# Fitting a nanobody to a hydrophobic surface of cofilin

An exposed hydrophobic surface is awkward to bind: a partner has to cover its nonpolar side chains closely without stranding the backbone groups among them, which still need hydrogen bonds. Here the surface belonged to cofilin from Gigasporaceae, where a largely nonpolar helical stretch lay beside a loop and its flanking strands. The binder was a 120-residue nanobody. All structures and effects on binding described here were computed, and none has been tested by experiment.

Target sequence: MYKYILYKFSDDKTHFIIDKAVETTASDENDGTNYKKSYEKFYAEITIKKVPYFAVYDFDYEKLGEGHRKKIIFISWIPANADILNKFLSAASKQILVTKLDVSFQIQGIEAKDIVFETVLDKVRKLK

Starting nanobody: QVQLVETGGGLVQAGGSLRLSCAASGNISSISWMGWFRQAPGKQRELVAAISTDGRILYADSVKGRFTISRDNTKGSVYLQMNSLKPEDTAVYYCAAVRGLRGMSFKLYWGRGTQVTVSS

Predicted starting complex, target first:
């Protein structure tokens, strides 16, 4: 069981490859205070990347009045300082990956603030 | 395979206009994005404008308000209307397309380029 998987472009920019896959730990799921801590480890890792990265993240949250929920989310990290070819390829190809992975909920990060835990939580809580 | 052919380049005075066309042929049904890049002598190739099949558009900041990209879905063509041209717009302009392939694969195609020269 994976908590998240990171994808990036192959070096020749012809396909997506798995950069890493991180297994779920007991602490990731057992306590609402740990949901943010677990996400922040992922957040810190992805937001330092200077080239596009893509992630599928198993997001744990509390839904007000309903308790613990899980949502598989797709996060694209397309940093503002990435080179222009990487930005174009990211825009042009990410749906290929999204479709292959069958993930309906997407969030894009250009700056770190776009994908902070609170922003993701707010968007996920608005789902029906 | 996809082939891209640019037309419409040329010499124009500053303040003038040109319209570039790019025709795609071959396996064009899985093209997700088309666009224009340019490369001036001694510089890196840069994005000018791009458009997706569902109408999403990207522009470089240096061309916003002056250039307009459009797409003819029936012909598989993309166009770049360039107005208020400046000498710094002088470059070879390349059409580009991204085609999705099986699995998580894709391919970026380039045209041969068309020269745009803007004289002061």
């Amino acid at each position: 069981m994976y908590k998240y998987i990171l994808y990036k472009f192959s070096d020749d920019k012809t396909h997506f490859i798995i950069d890493k896959a991180v297994e779920t730990t007991a602490s990731d799921e057992n306590d609402g205070t740990n949901y943010k801590k677990s996400y922040e480890k992922f957040y810190a890792e992805i937001t330092i990347k200077k080239v596009p990265y893509f992630a599928v993240y198993d997001f744990d949250y509390e839904k007000l009045g309903e308790g613990h929920r899980k949502k598989i989310i797709f996060i694209s990290w397309i940093p503002a300082n990435a080179d222009i070819l990487n930005k174009f390829l990211s825009a042009a190809s990410k749906q290929i990956l999204v479709t292959k992975l069958d993930v309906s909920f997407q969030i894009q990060g250009i700056e770190a603030k776009d994908i902070v835990f609170e922003t993701v939580l707010d968007k996920v809580r608005k789902l029906k | 395979q996809v082939q891209l052919v640019e037309t419409g380049g040329g010499l124009v005075q500053a303040g003038g206009s040109l319209r570039l066309s790019c025709a795609a042929s071959g396996n064009i049904s899985s093209i997700s994005w088309m666009g224009w890049f340019r490369q001036a002598p001694g510089k890196q190739r840069e994005l000018v404008a791009a458009i997706s099949t569902d109408g999403r558009i990207l522009y470089a900041d240096s061309v916003k308000g002056r250039f307009t990209i459009s797409r003819d879905n029936t012909k598989g063509s993309v166009y770049l209307q360039m107005n208020s041209l400046k000498p710094e717009d002088t470059a070879v302009y390349y059409c580009a397309a991204v085609r999705g392939l099986r699995g998580m694969s894709f391919k970026l195609y380039w045209g041969r380029g068309t020269q745009v020269t803007v004289s002061s």

Numbering runs sequentially along each chain, without an antibody scheme. Mutations always refer to the nanobody.

In the starting model, nanobody F37, A50, A96, V98 and L108 gathered around cofilin F88, while L47 lay against cofilin I84. In CDR1, S32 and W33 hydrogen-bonded to the helix backbone. In CDR3, M104 and F106 reached between the helix and the target's loop and strands.

## Trial 1: F106E

The predicted effect of F106E was strongly negative. The CDR3 phenylalanine had nestled among cofilin F9, K13, T14, H15, F16, S93 and I96, with a main-chain hydrogen bond to T14. The glutamate variant could not be placed reliably. A carboxylate is costly to strip of water, and this partly aromatic pocket probably offered little in return.

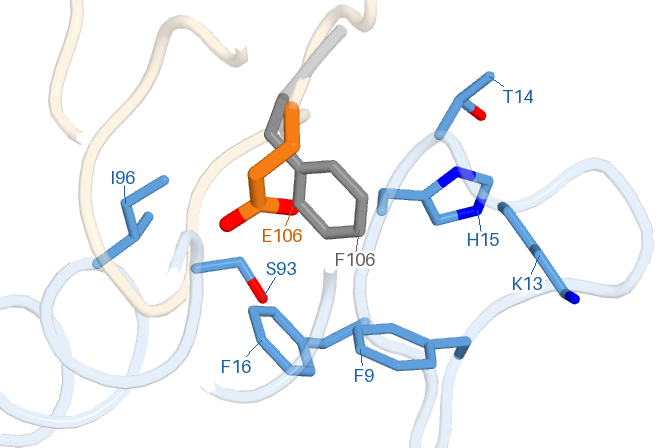
F106E, laid onto the earlier pose, near cofilin F9, H15, F16 and I96, with the old side chain gray, the new one orange and target residues blue. The close-ups each come from a single predicted structure, whose polar contacts are dashed; the text follows the consensus of the predictions, so the two can differ.

## Trial 2: F106I

F106I had a negative predicted effect. Isoleucine kept the position hydrophobic, yet the pose became uncertain. Its shorter, branched side chain may have been unable to span the space from cofilin F9 to I96 as the flat ring had.

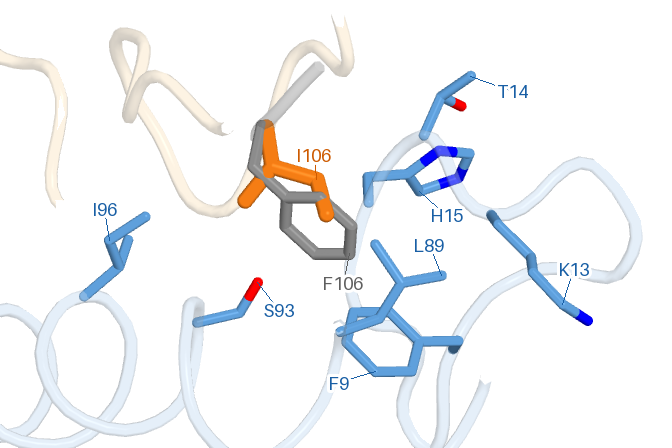
F106I with cofilin F9, H15, L89, S93 and I96.

## Trial 3: L108F

For L108F, the prediction was negative. The CDR3 leucine had rested against cofilin F88, and no dependable pose emerged with phenylalanine in its place. Aromatic rings can pack well together, but several nanobody side chains already surrounded F88, perhaps leaving too little room.

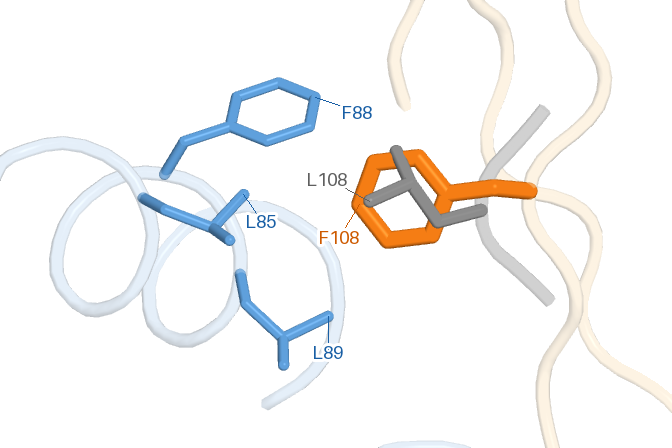
L108F beside cofilin L85, F88 and L89.

## Trial 4: S105T and F106L

Together, S105T and F106L had a negative predicted effect. Nanobody S105 had only grazed cofilin T14, H15 and I96, whereas F106 had filled the pocket. Loss of the ring was the likelier cause, although the paired mutations and an unreliable pose left that unsettled.

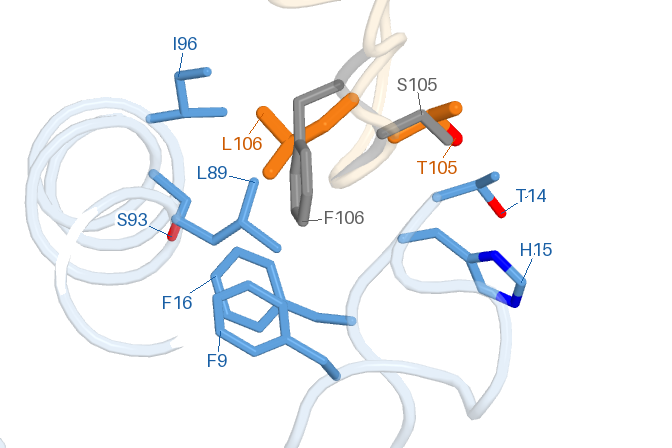
S105T and F106L near cofilin F9, T14, H15, F16 and I96.

## Trial 5: F106P

With F106P, the predicted effect was sharply negative, and the binding geometry was left undefined. Proline removes the aromatic ring, restricts the backbone and lacks an amide hydrogen. It could therefore have disturbed both the pocket packing and the main-chain pairing with cofilin T14.

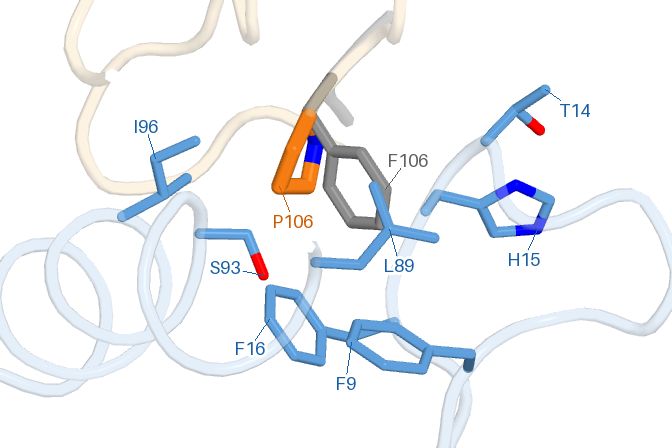
F106P, laid onto the earlier pose, with cofilin F9, T14, H15 and F16.

## Trial 6: W33R

The predicted effect of W33R was positive, and this variant became the running best. The CDR1 tryptophan had covered cofilin F88, A91 and A92 and hydrogen-bonded to the backbone of A91. Arginine covered the same residues but bonded to the backbone of F88 instead. Its aliphatic stem can lie along a nonpolar surface while its flexible tip finds a carbonyl, which may have suited this helix better than a rigid indole.

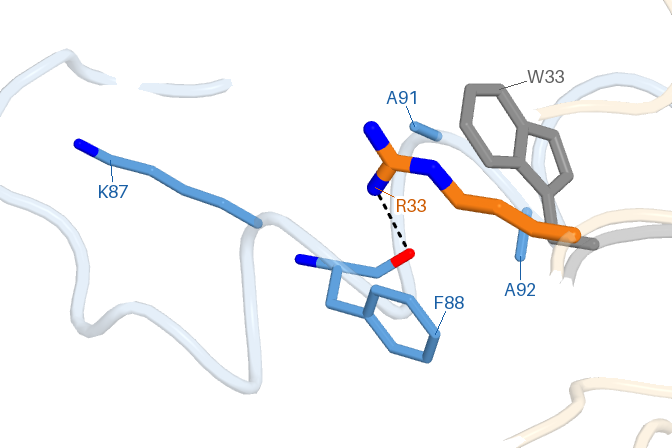
W33R against cofilin K87, F88, A91 and A92.

## Trial 7: M104E

M104E, made with R33 now in place, gave a strongly negative prediction. Methionine had contacted cofilin Y7, F16, L97 and K100, and its main chain had bonded to that of F16. Glutamate kept only the K100 contact, and a new contact between nanobody F37 and cofilin L85 did not compensate. Even with a lysine nearby, this patch seemed to need nonpolar cover more than an opposite charge.

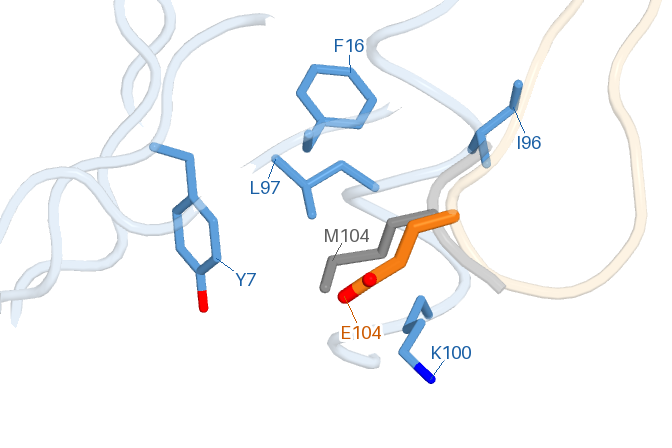
M104E among cofilin Y7, F16, L97 and K100.

## Trial 8: G103I

The effect of G103I was predicted to be negative. The CDR3 glycine had only brushed cofilin I96, and isoleucine found no lasting partner, although nanobody L47 gained contact with cofilin F88 and nanobody S105 with cofilin H15. The contacts did not explain the decline. Possibly the loop needed glycine's conformational freedom.

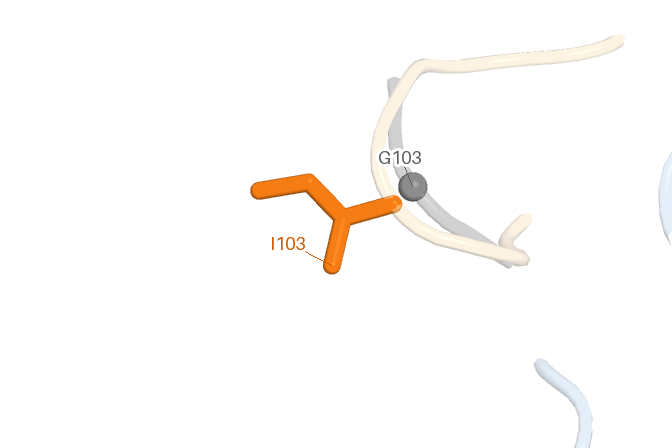
G103I, with no cofilin residue close enough to be drawn.

## Trial 9: F106L

On its own, F106L had a large negative predicted effect. Once more, removing the ring from the pocket around cofilin F9, H15 and F16 left no trustworthy pose. Leucine is hydrophobic but smaller and not flat, so shape and aromatic character appeared to matter. The background now included R33, which prevented a clean reading of S105T from trial 4.

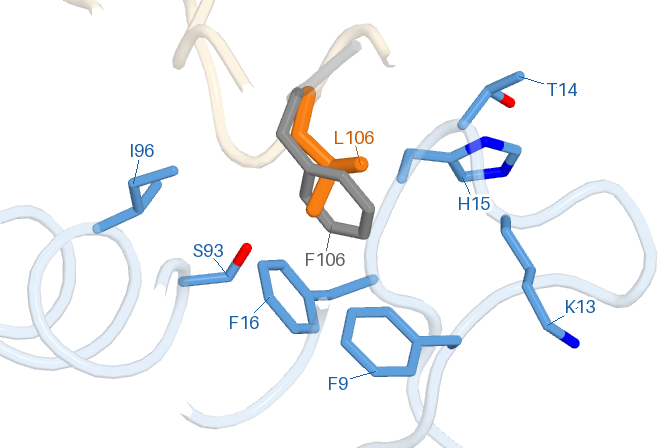
F106L with cofilin F9, T14, H15, F16 and I96.

## Trial 10: L108K

The prediction for L108K was strongly negative. In the running best, this leucine touched both cofilin F88 and L89; with lysine, the complex could not be modeled with confidence. Placing a charge against those nonpolar side chains was probably costly. Given the earlier phenylalanine result, the position seemed to suit a medium-sized aliphatic residue.

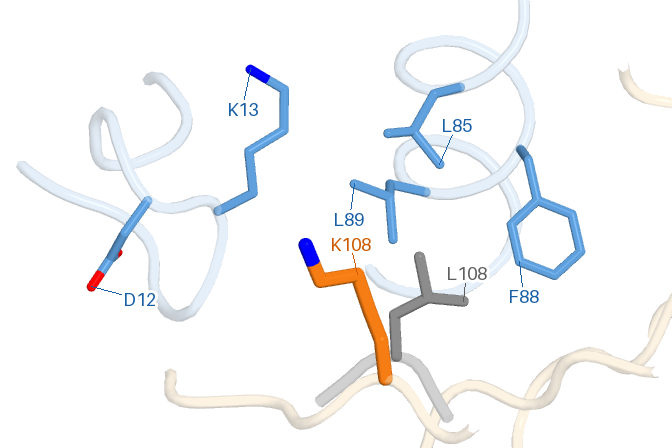
L108K near cofilin D12, K13, L85, F88 and L89.

## Trial 11: S32W and R33H

Combining S32W with R33H had a negative predicted effect. Serine had touched cofilin A92 and bonded to its backbone, whereas tryptophan lay against cofilin I96. Histidine preserved arginine's packing on cofilin F88, A91 and A92 but not its bond to F88. CDR1 thus gave up its hydrogen bonds to the helix, a plausible cause that could not be apportioned between the mutations.

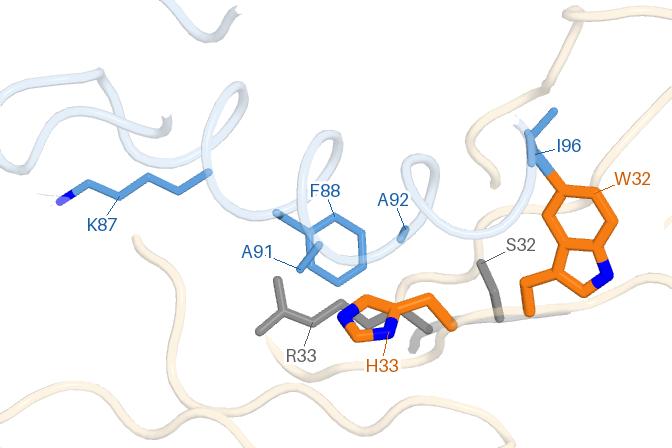
S32W and R33H along cofilin F88, A91, A92 and I96.

## Trial 12: R99K and M104L

R99K and M104L were jointly positive in predicted effect, and both entered the running best. Neither arginine nor lysine at CDR3 position 99 held a persistent target contact. Leucine at 104 no longer reached cofilin Y7 but retained F16, L97, K100 and the main-chain bond to F16. Framework residues L47 and W110 also picked up cofilin F88 and L85, respectively. The less flexible leucine may have helped seat the loop, but neither mutation was tried alone.

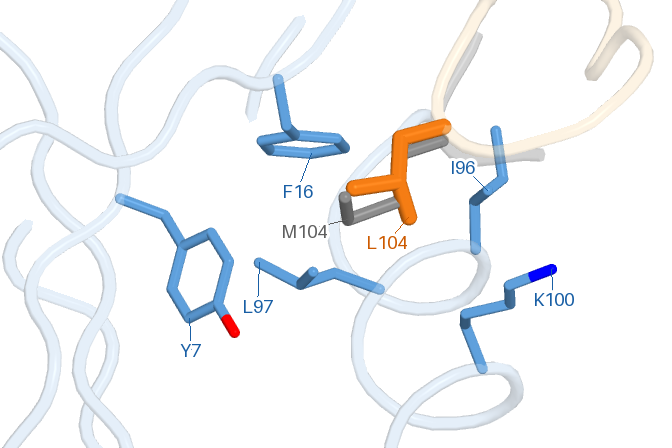
M104L among cofilin Y7, F16, I96, L97 and K100.

## Trial 13: G100L

G100L had a strongly positive predicted effect and was carried into the running best. The CDR3 glycine had scarcely reached cofilin I96, whereas leucine packed against both S93 and I96. Its neighbors adjusted: nanobody L104 gained cofilin I96, and nanobody F106 exchanged I96 for cofilin L89. The added side chain probably filled a gap over the helix and let the loop's hydrophobic residues pack as a continuous surface.

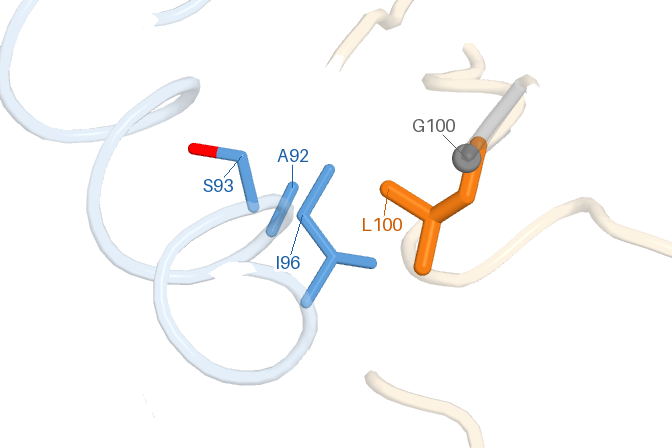
G100L over cofilin A92, S93 and I96.

## Trial 14: R33I

For R33I, the predicted effect was negative. Isoleucine still touched cofilin F88 and A92, but lost A91 and the hydrogen bond to the F88 backbone. Nanobody V98 and L108 also lost contact with cofilin L89. This suggested that position 33 benefited from reach and a hydrogen-bond donor as well as nonpolar surface.

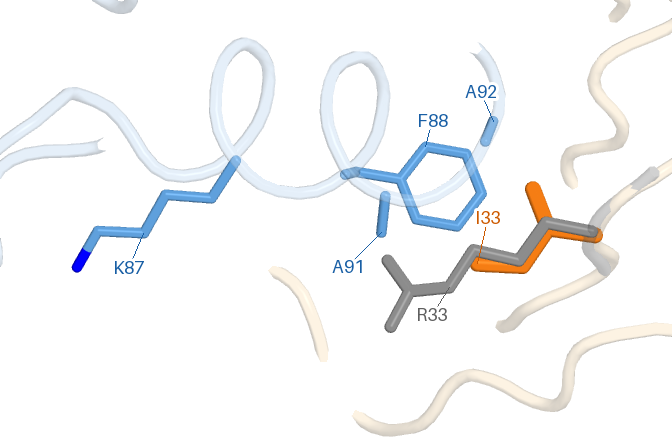
R33I beside cofilin K87, F88, A91 and A92.

## Trial 15: A96V and F106G

The pairing of A96V and F106G was strongly negative in prediction and yielded no reliable pose. Nanobody A96 had sat against cofilin F88, where valine might have been crowded, while glycine at 106 removed the pocket-filling side chain altogether. Earlier replacements of F106 made that loss a plausible explanation, so little could be concluded about valine.

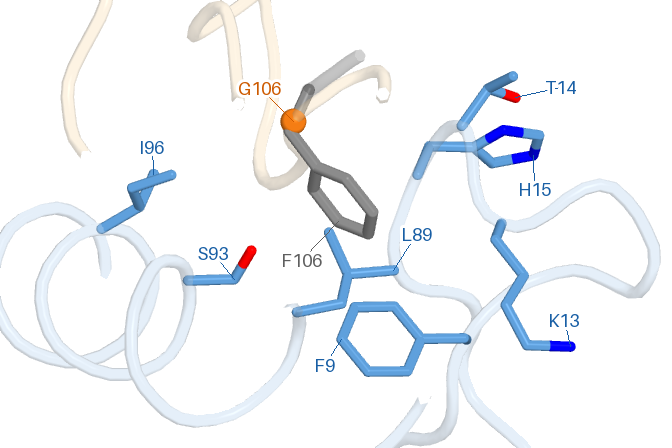
F106G with cofilin F9, T14, H15, L89 and S93.

## Trial 16: L100M and L104Q

A large negative effect was predicted for L100M with L104Q. Methionine kept leucine's contacts with cofilin S93 and I96. Glutamine held on to cofilin I96 and K100 but lost F16, L97 and the main-chain bond. Nanobody F106 regained cofilin I96, while nanobody L108 lost cofilin L89. The resemblance to M104E pointed toward polarity at 104 as the problem, without excluding a contribution from methionine.

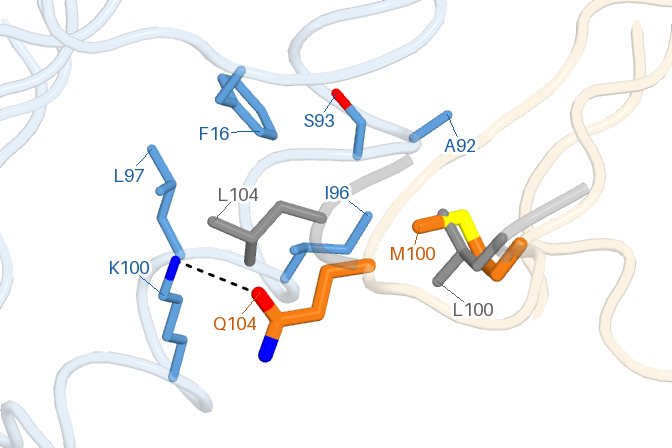
L100M and L104Q near cofilin F16, S93, I96, L97 and K100.

## Trial 17: L104F and S105Y

The predicted effect of L104F with S105Y was roughly neutral, and the running best was retained. Phenylalanine preserved the packing on cofilin F16, L97 and K100 and the bond to F16, but lost I96, which nanobody F106 picked up. Tyrosine rested on cofilin H15, which serine had only skimmed. Position 104 apparently tolerated a larger hydrophobe, though opposing effects of the two mutations could have canceled.

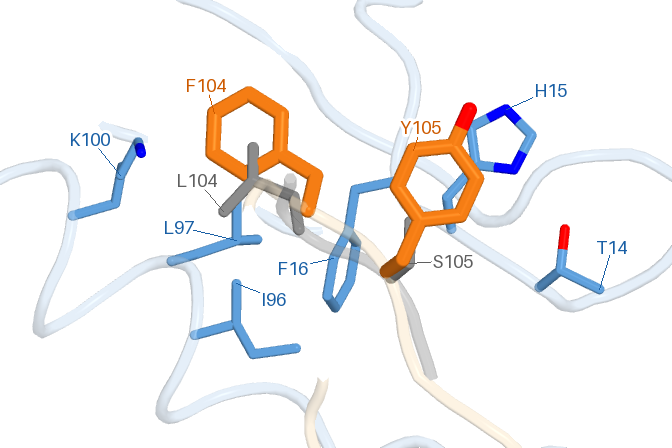
L104F and S105Y with cofilin H15, F16, L97 and K100.

## Trial 18: L100P

L100P came out negative in predicted effect. Proline touched cofilin I96 but no longer S93, and nanobody L104 lost its I96 contact while nanobody F106 regained one. This partly reversed the arrangement that leucine had introduced, probably because proline reached less far and constrained the loop.

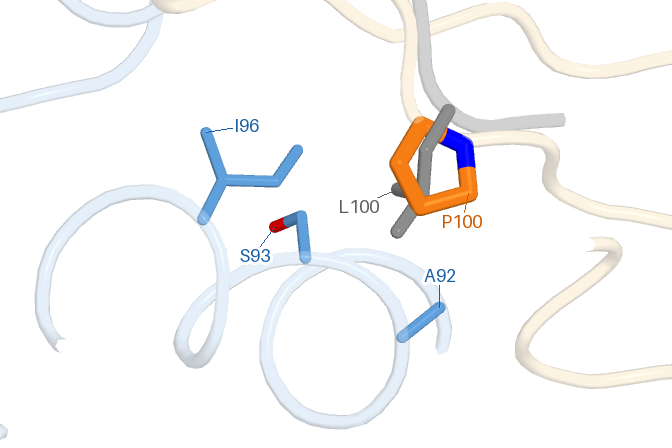
L100P over cofilin A92, S93 and I96.

## The resulting design and what the target favors

The best design overall came from trial 13 and carried W33R, R99K, G100L and M104L. It was predicted to be far better than the starting nanobody, with a confidently modeled interface.

Final nanobody: QVQLVETGGGLVQAGGSLRLSCAASGNISSISRMGWFRQAPGKQRELVAAISTDGRILYADSVKGRFTISRDNTKGSVYLQMNSLKPEDTAVYYCAAVKLLRGLSFKLYWGRGTQVTVSS

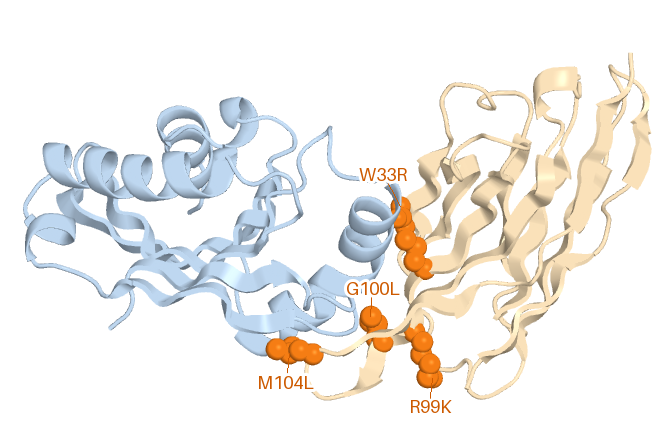
The final complex, with cofilin pale blue, the nanobody pale orange and the side chains that differ from the start as orange spheres.

The predictions favored close hydrophobic packing from CDR3, supported by hydrogen bonds to the target's backbone. Nanobody position 106 did best with phenylalanine in the pocket around cofilin F9, H15 and F16. Position 104 suited a nonpolar residue, such as leucine, that covered cofilin F16 and L97 and preserved the main-chain pairing. Leucine at 100 covered cofilin S93 and I96, while leucine at 108 joined the framework in enclosing cofilin F88. In CDR1, arginine at 33 offered both packing and a bond to the helix, alongside the bond from S32.

The predictions argued against replacing the ring at 106 with aliphatic or charged residues, putting polar side chains at 104, or introducing a charge or an aromatic ring at 108. They also disfavored proline at 100, isoleucine in place of G103, and CDR1 substitutions that sacrificed hydrogen bonds to the helix.